# Antibody Fv variants against a Variovorax NUDIX hydrolase

The target is a NUDIX hydrolase from Variovorax: MSISDDTWPFSDAPNVACFTVRSIMNEAAPILLVFHDEDDGAWQMLPGGGADASEAMIVGLKQLVQLDETLVELANLPLGWFARREDKNSPWISRPRAEFPAD

The starting Fv, numbered sequentially along each chain: VH: EVQLVQSGAEVKKPGSSVKVSCKASGGTSNISAVSWVRQAPGQGLEWMGVIVRTGDIENYAQKFQGRVTITADESTSTAYMELSSLRSEDTAVYYCARIYDEDGLIYVDYWGQGTLVTVSS VL: NFMLTQPHSVSESPGKTVTISCTRSSGKDRLLIVQWYQQRPGSAPTTVIYENNKRFSGVPDRFSGSIDSSSNSASLTISGLKTEDEADYYCQSLETKTLALVFGGGTKLTVL

Folding the sequences together gives this model.
Amino acid sequence: MSISDDTWPFSDAPNVACFTVRSIMNEAAPILLVFHDEDDGAWQMLPGGGADASEAMIVGLKQLVQLDETLVELANLPLGWFARREDKNSPWISRPRAEFPAD
Amino acid sequence: EVQLVQSGAEVKKPGSSVKVSCKASGGTSNISAVSWVRQAPGQGLEWMGVIVRTGDIENYAQKFQGRVTITADESTSTAYMELSSLRSEDTAVYYCARIYDEDGLIYVDYWGQGTLVTVSS
Amino acid sequence: NFMLTQPHSVSESPGKTVTISCTRSSGKDRLLIVQWYQQRPGSAPTTVIYENNKRFSGVPDRFSGSIDSSSNSASLTISGLKTEDEADYYCQSLETKTLALVFGGGTKLTVL
Repeated sequence: MSISDDTWPFSDAPNVACFTVRSIMNEAAPILLVFHDEDDGAWQMLPGGGADASEAMIVGLKQLVQLDETLVELANLPLGWFARREDKNSPWISRPRAEFPAD
Repeated sequence: EVQLVQSGAEVKKPGSSVKVSCKASGGTSNISAVSWVRQAPGQGLEWMGVIVRTGDIENYAQKFQGRVTITADESTSTAYMELSSLRSEDTAVYYCARIYDEDGLIYVDYWGQGTLVTVSS
Repeated sequence: NFMLTQPHSVSESPGKTVTISCTRSSGKDRLLIVQWYQQRPGSAPTTVIYENNKRFSGVPDRFSGSIDSSSNSASLTISGLKTEDEADYYCQSLETKTLALVFGGGTKLTVL
């Protein structure tokens, strides 16, 4: 189902920028880990393994939602929370950032 | 290759307004996403505001809130920045900076040549 | 929300290598993405590096960018320094919610 401006579920505008990585945007790696950062409300859309800083990109929220429409399930993910899933066919599981494993 | 050409230098009195233009040409030019940045003499770069028409984004630095308006006319590929209630500390070179926002990438690609605005009595 | 800190000046001889640092004040748990601009005296800035390490069109390969996540910093490295490299250099990051451009204070590079 295509997401239109009339059905946009995020409080952030569709053109708000998000952090992501080249493997997601250019190499079809699945999005498996999402942060909604508490200090500035930034979104990070990650492949689940350790993110390589040299691969970082900034892309629009709408473009990421068009790439993976399951991201709409995270529209109400609270500030300071993360969501993760085992693979692209698994449900999202959301937790407070404090529960994210250290290193 | 895209070029951003800005309007010429201006001398203004305190309390007046200035409107600087920025026309994009060449390549696959568009002006739908643009930021304005100024530089006072001997100082660094200071962000003023941004407009992105595709996302209805219009944001201004707190310092300029209420005094600055950024607009764009895509039919003429021209962006504008208007700064009102000018003071002597607004003396600066004003730059337009085009934001590339295609293919999910967002960064500044091209800068205008700058417009000197001098505010003096 | 955050500031970018650069050294005020750096200097180095022609043919040598210089590195200009850019340190983000906060947000260490978040990816860091930095652009770099060159501004020669009397000229507008021009884009040198975008997305941390990509050279903009026409930029020589002796310019390179890198990120060090452990120090929350980015670096611009210029090898084989030439006198025309003498300029001010600015790092910049994007505040993602507002699309504000956050600039470092600038670094004056002197080639002597």

All structures and changes in binding are computed, not measured.

(1) The first design combines heavy-chain L to S at position 105 with light-chain D to I at 29 and T to V at 96, and the predicted effect on binding is unfavorable. Light-chain T96 forms a backbone hydrogen bond with target A17 and rests against A17 and F19, whereas valine only grazes them. The pose shifts, and light-chain R30 loses its salt bridges to target D39 and D40. No single mutation can be blamed, and the start remains the current lead.

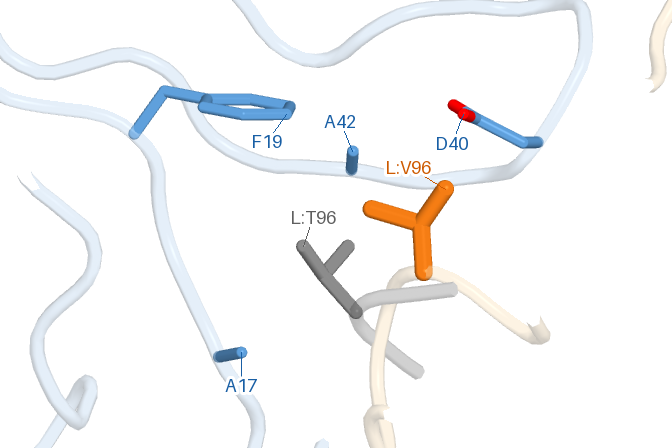
Light-chain T to V at 96 near target A17, F19, D40 and A42, with the old side chain gray, the new orange and target residues blue. The close-ups each come from a single predicted structure, whose polar contacts are dashed; the text follows the consensus of the predictions, so the two can differ.

(2) After heavy-chain I to D at position 106 and light-chain E to K at 51, predicted binding remains comparable. The aspartate keeps the isoleucine's contact with target I58 but not A17, and the lysine gives up only marginal contacts with target R22 and M57. Neither mutation is kept.

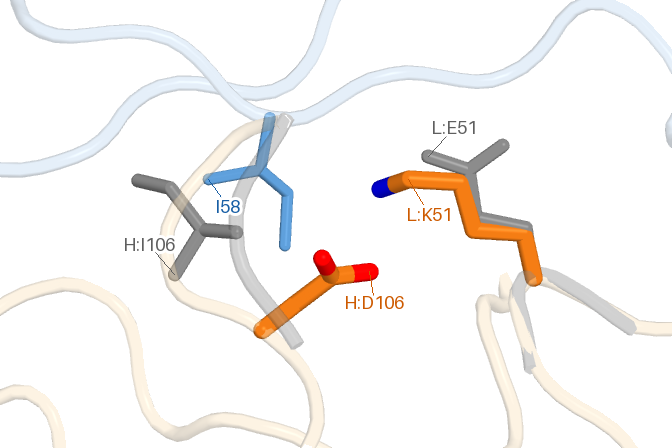
Heavy-chain I to D at 106 and light-chain E to K at 51 with target I58, the old binder overlaid on the new pose.

(3) Light-chain N to K at position 53 with T to V at 96 is classified as affinity-neutral in the prediction. The lysine gains a salt bridge to target E55, while the valine trades the backbone bond to target A17 for added packing against A42 and I58. Gains and losses may cancel, and the current lead stands.

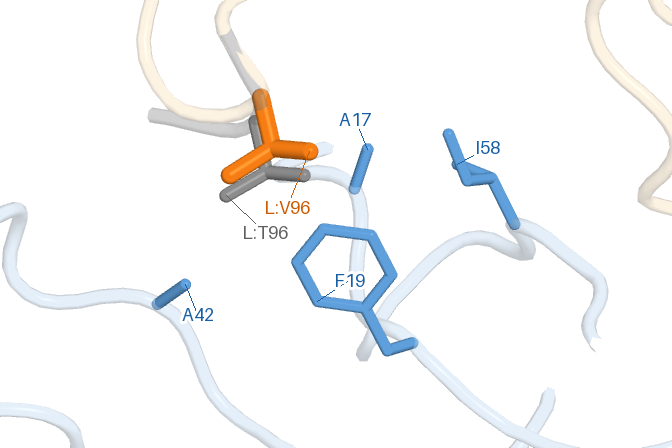
Light-chain T to V at 96 with target A17, F19, A42 and I58.

(4) For heavy-chain G to P at position 104 with light-chain L to K at 94, the binding prediction is strongly unfavorable. Both original residues lie by target I58, but the variant cannot be placed reliably, so its contacts are unknown. Proline may distort CDR-H3, or lysine may bring a charge into a nonpolar contact. Both are dropped.

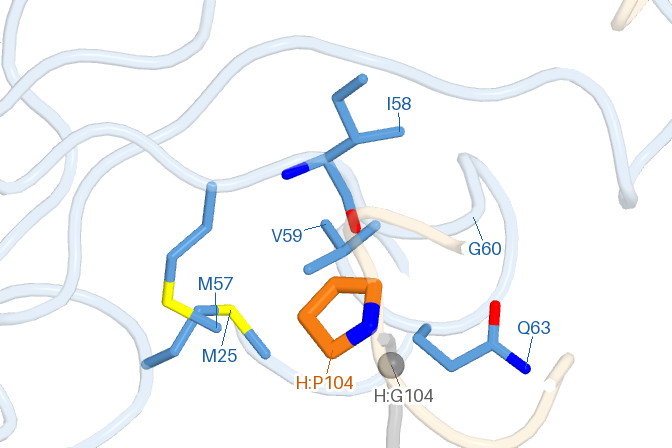
Heavy-chain G to P at 104, overlaid on the earlier pose, with target M25, M57, I58, V59, G60 and Q63.

(5) After heavy-chain L to S at position 105 alone, predicted binding improves. Like the leucine, serine only brushes the target around M57 and I58, so local contacts do not explain the gain. The effect may be indirect, since heavy-chain D56 now meets target A13 and hydrogen-bonds to the N15 backbone. This design becomes the current lead.

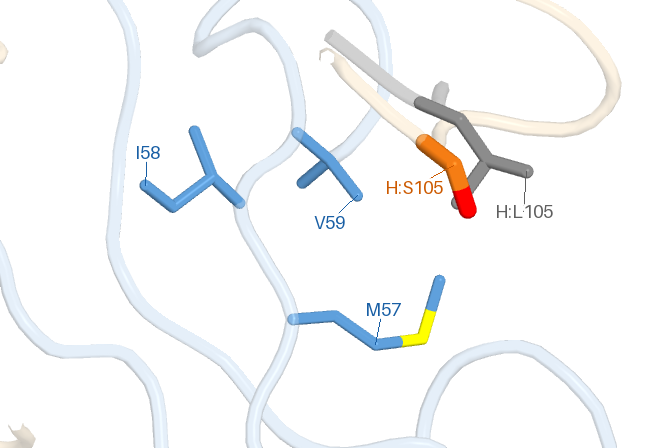
Heavy-chain L to S at 105 with target M57, I58 and V59.

(6) Light-chain L to V at position 94 is predicted to be affinity-reducing. Valine still contacts target I58, but heavy-chain T54 and D56 lose hydrogen bonds to target N15. The longer leucine may help seat the whole Fv, and it stays.

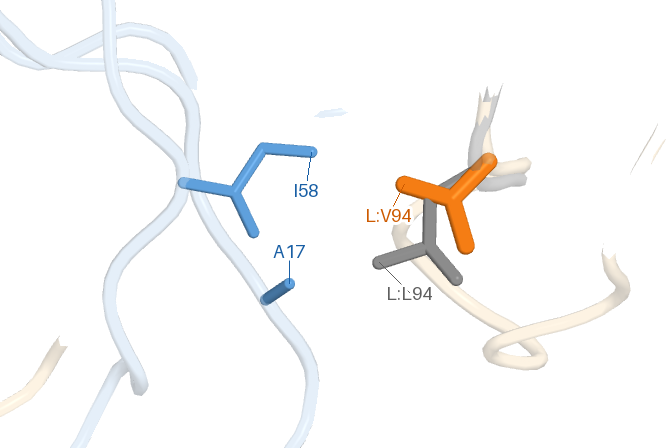
Light-chain L to V at 94 with target A17 and I58.

(7) Heavy-chain T to S at position 54, D to V at 56 and G to L at 104 are evaluated together, and the computed call is unfavorable. The first two give up hydrogen bonds to target N15, whose amide a valine side chain cannot partner. The leucine reaches target M25, apparently without making up the loss. None is kept.

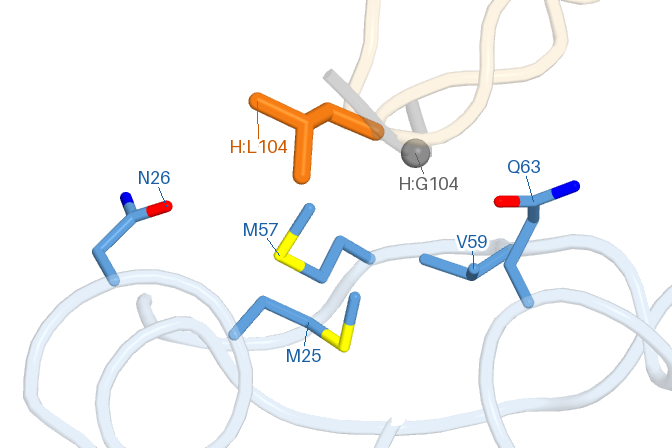
Heavy-chain G to L at 104 with target M25, N26, M57, V59 and Q63.

(8) With heavy-chain I to L at position 106, plus light-chain D to I at 29 and T to V at 96, predicted binding deteriorates sharply. In the current lead, these positions respectively supply a backbone bond to target I58, a salt bridge to R97 and a backbone bond to A17. Disturbing all three may be too much, although no dependable pose emerges to show it. The design is set aside.

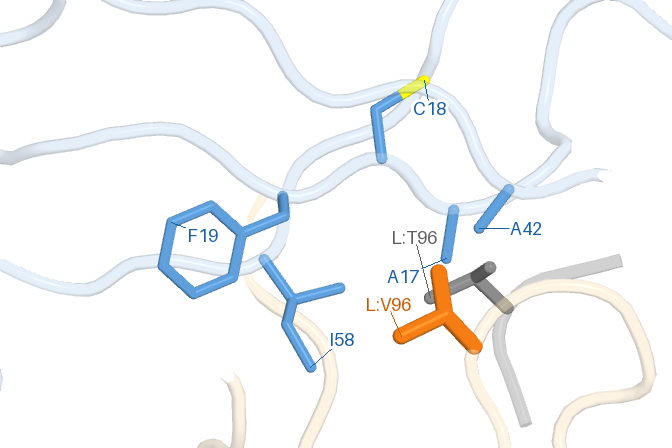
Light-chain T to V at 96 with target A17, C18, F19, A42 and I58.

(9) Heavy-chain I to F at position 57 with light-chain E to L at 51 is modelled as affinity-neutral. The phenylalanine keeps contact with target N15 and exchanges V16 for A13, while the leucine forfeits a salt bridge to target R22. Other CDR-H2 contacts also lapse, so the tolerance is not readily explained. The current lead is unchanged.

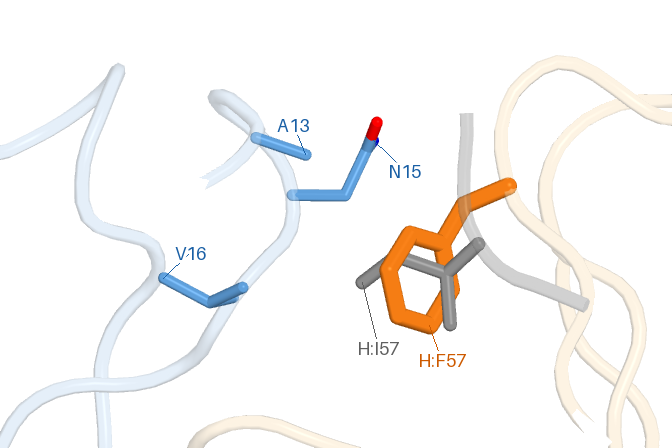
Heavy-chain I to F at 57 with target A13, N15 and V16.

(10) For heavy-chain I to L at position 106, with light-chain I to L at 33 and N to K at 53, the predicted effect is unfavorable. Heavy-chain 106 loses target V59 and light-chain 33 loses target F19, while CDR-H2 loosens around target N15. Leucine matches isoleucine in size but branches differently, and the altered fit may outweigh the lysine's salt bridge to target E55. All three are discarded.

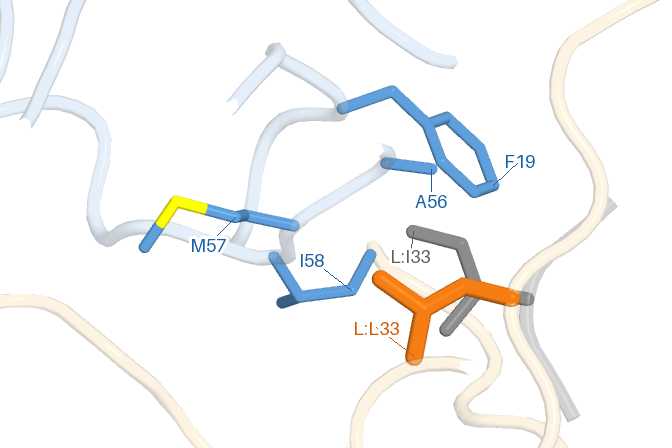
Light-chain I to L at 33 with target F19, A56, M57 and I58.

(11) After heavy-chain I to V at position 57 and I to L at 106, modelled binding deteriorates. The shorter valine no longer reaches target V16, and the leucine loses target V59 and the backbone bond to I58. Light-chain E95 also approaches the like-charged target D40. Leucine at 106 is a recurring suspect, though these designs do not isolate it. Neither mutation advances.

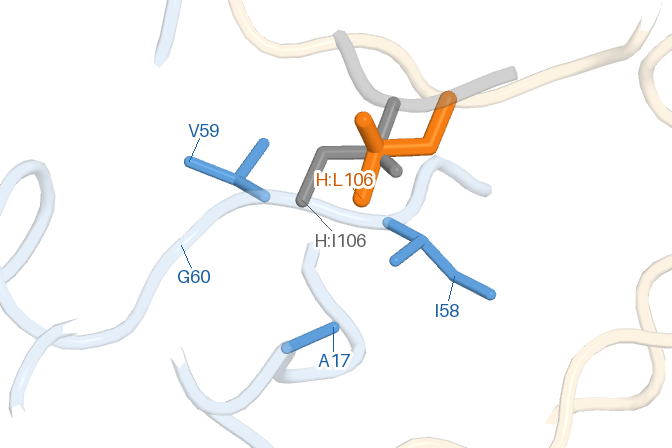
Heavy-chain I to L at 106 with target A17, I58, V59 and G60.

(12) Light-chain L to H at position 31, L to V at 32 and I to T at 33 are together predicted to be strongly affinity-reducing. Light-chain L31 and I33 cover a hydrophobic target patch that includes F19, A56, M57 and I58. In the variant's different pose, histidine holds only target Q44, and the other two positions make no stable contact. Polar side chains probably suit this patch poorly, and the design is rejected.

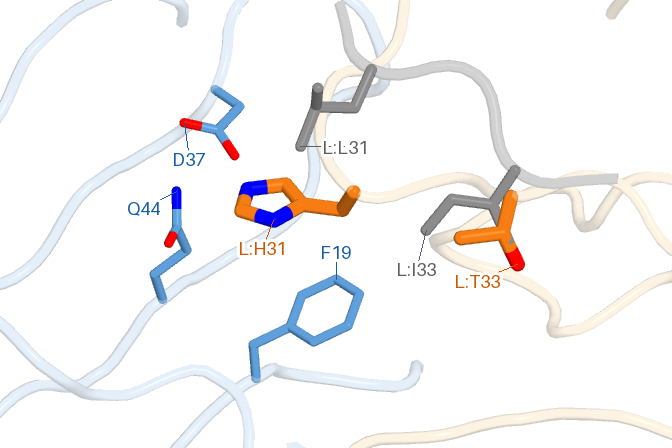
Light-chain L to H at 31 and I to T at 33 with target F19, D37 and Q44, the old binder overlaid on the new pose.

(13) Light-chain D to V at position 29 and I to L at 33 are evaluated as a pair, and the computed call is favorable. Valine gives up the salt bridge to target R97, while leucine preserves the packing against target F19, A56, M57 and I58. CDR-H2 loses contacts, but heavy-chain D103 and S105 gain hydrogen bonds to target R22, and heavy-chain G104 pairs with the target I58 backbone. Closer engagement of CDR-H3 may account for the gain. Both mutations enter the current lead.

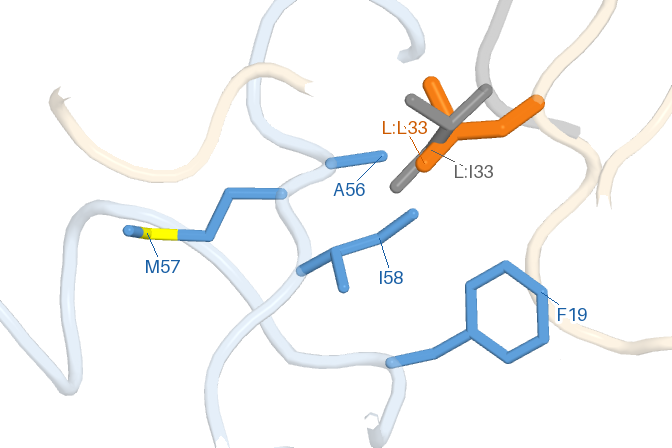
Light-chain I to L at 33 with target F19, A56, M57 and I58.

(14) After heavy-chain I to T at position 57, predicted binding remains comparable. Either residue only skims target N15, so polarity here probably matters little in this pose. Isoleucine is retained.

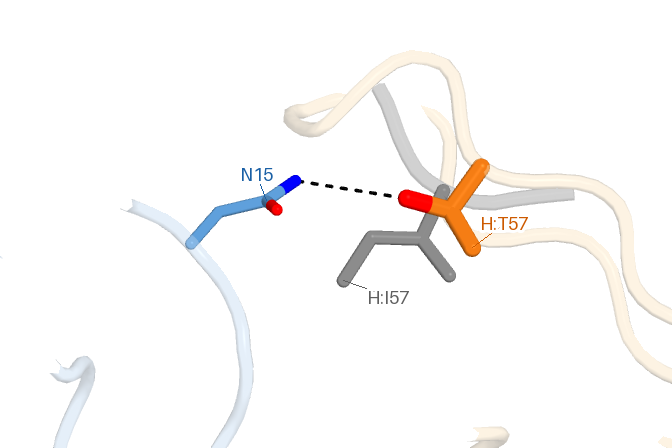
Heavy-chain I to T at 57 with target N15.

(15) Heavy-chain G to R at position 55, with light-chain K to E at 28 and T to V at 96, is predicted to be affinity-enhancing. Where glycine has no lasting contact, the arginine hydrogen-bonds to target N15 and the I58 backbone. The glutamate replaces a backbone bond to target R97 with a salt bridge, putting a complementary charge beside it. The valine again exchanges hydrogen bonding to target A17 for wider nonpolar contact. Light-chain E51 loses its salt bridge to target R22, but the gains appear to prevail. All three join the current lead, their separate shares unresolved.

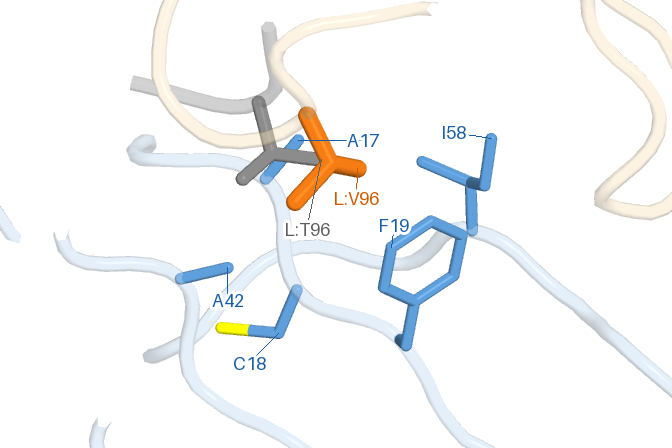
Light-chain T to V at 96 with target A17, C18, F19, A42 and I58.

(16) For heavy-chain G to Y at position 104 with light-chain E to S at 28, the binding prediction is unfavorable. Tyrosine keeps the backbone bond to target I58 and adds contacts with M25, M57, V59 and Q63. However, serine loses the salt bridge to target R97, and heavy-chain D103 loses its backbone bond to target R22. These losses may outweigh the added packing, and neither mutation is kept.

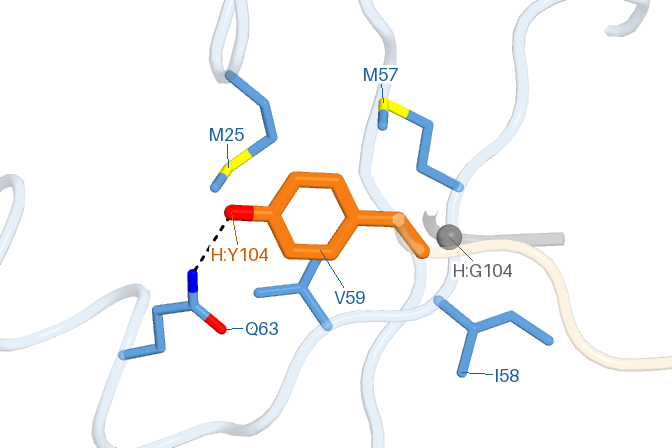
Heavy-chain G to Y at 104 with target M25, M57, I58, V59 and Q63.

Design 15 is the best overall, with a confidently modelled interface and far better predicted binding than the start. It carries heavy-chain R55 and S105 and light-chain E28, V29, L33 and V96: VH: EVQLVQSGAEVKKPGSSVKVSCKASGGTSNISAVSWVRQAPGQGLEWMGVIVRTRDIENYAQKFQGRVTITADESTSTAYMELSSLRSEDTAVYYCARIYDEDGSIYVDYWGQGTLVTVSS VL: NFMLTQPHSVSESPGKTVTISCTRSSGEVRLLLVQWYQQRPGSAPTTVIYENNKRFSGVPDRFSGSIDSSSNSASLTISGLKTEDEADYYCQSLEVKTLALVFGGGTKLTVL

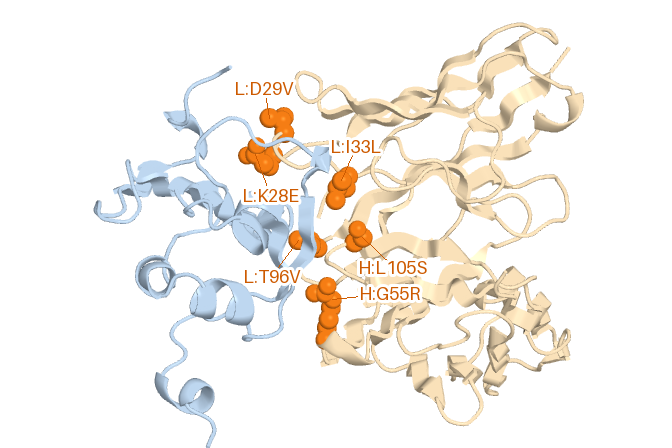
The final complex, with the target pale blue, the binder pale orange and side chains that differ from the start as orange spheres.

The predictions favor aliphatic side chains over the target surface around A17, F19, A56 and I58, supplied by light-chain L31, L33 and V96 and heavy-chain I106. Complementary charges surround this core: light-chain E28 meets target R97, light-chain K97 meets target D12, light-chain R24 meets target D39 and D40, and heavy-chain D103 meets target R22. Small heavy-chain residues G104 and S105 hydrogen-bond to target I58 and R22, while heavy-chain R55 and D56 hold target N15 through their backbones.

Single mutations support serine over leucine at heavy-chain 105 and leucine over valine at light-chain 94, and indicate tolerance at heavy-chain 57. On the less direct evidence of combined mutations, the predictions disfavor polar residues at light-chain 31 and 33, isoleucine at light-chain 29, lysine at light-chain 94, leucine at heavy-chain 106, and proline or bulky residues at heavy-chain 104.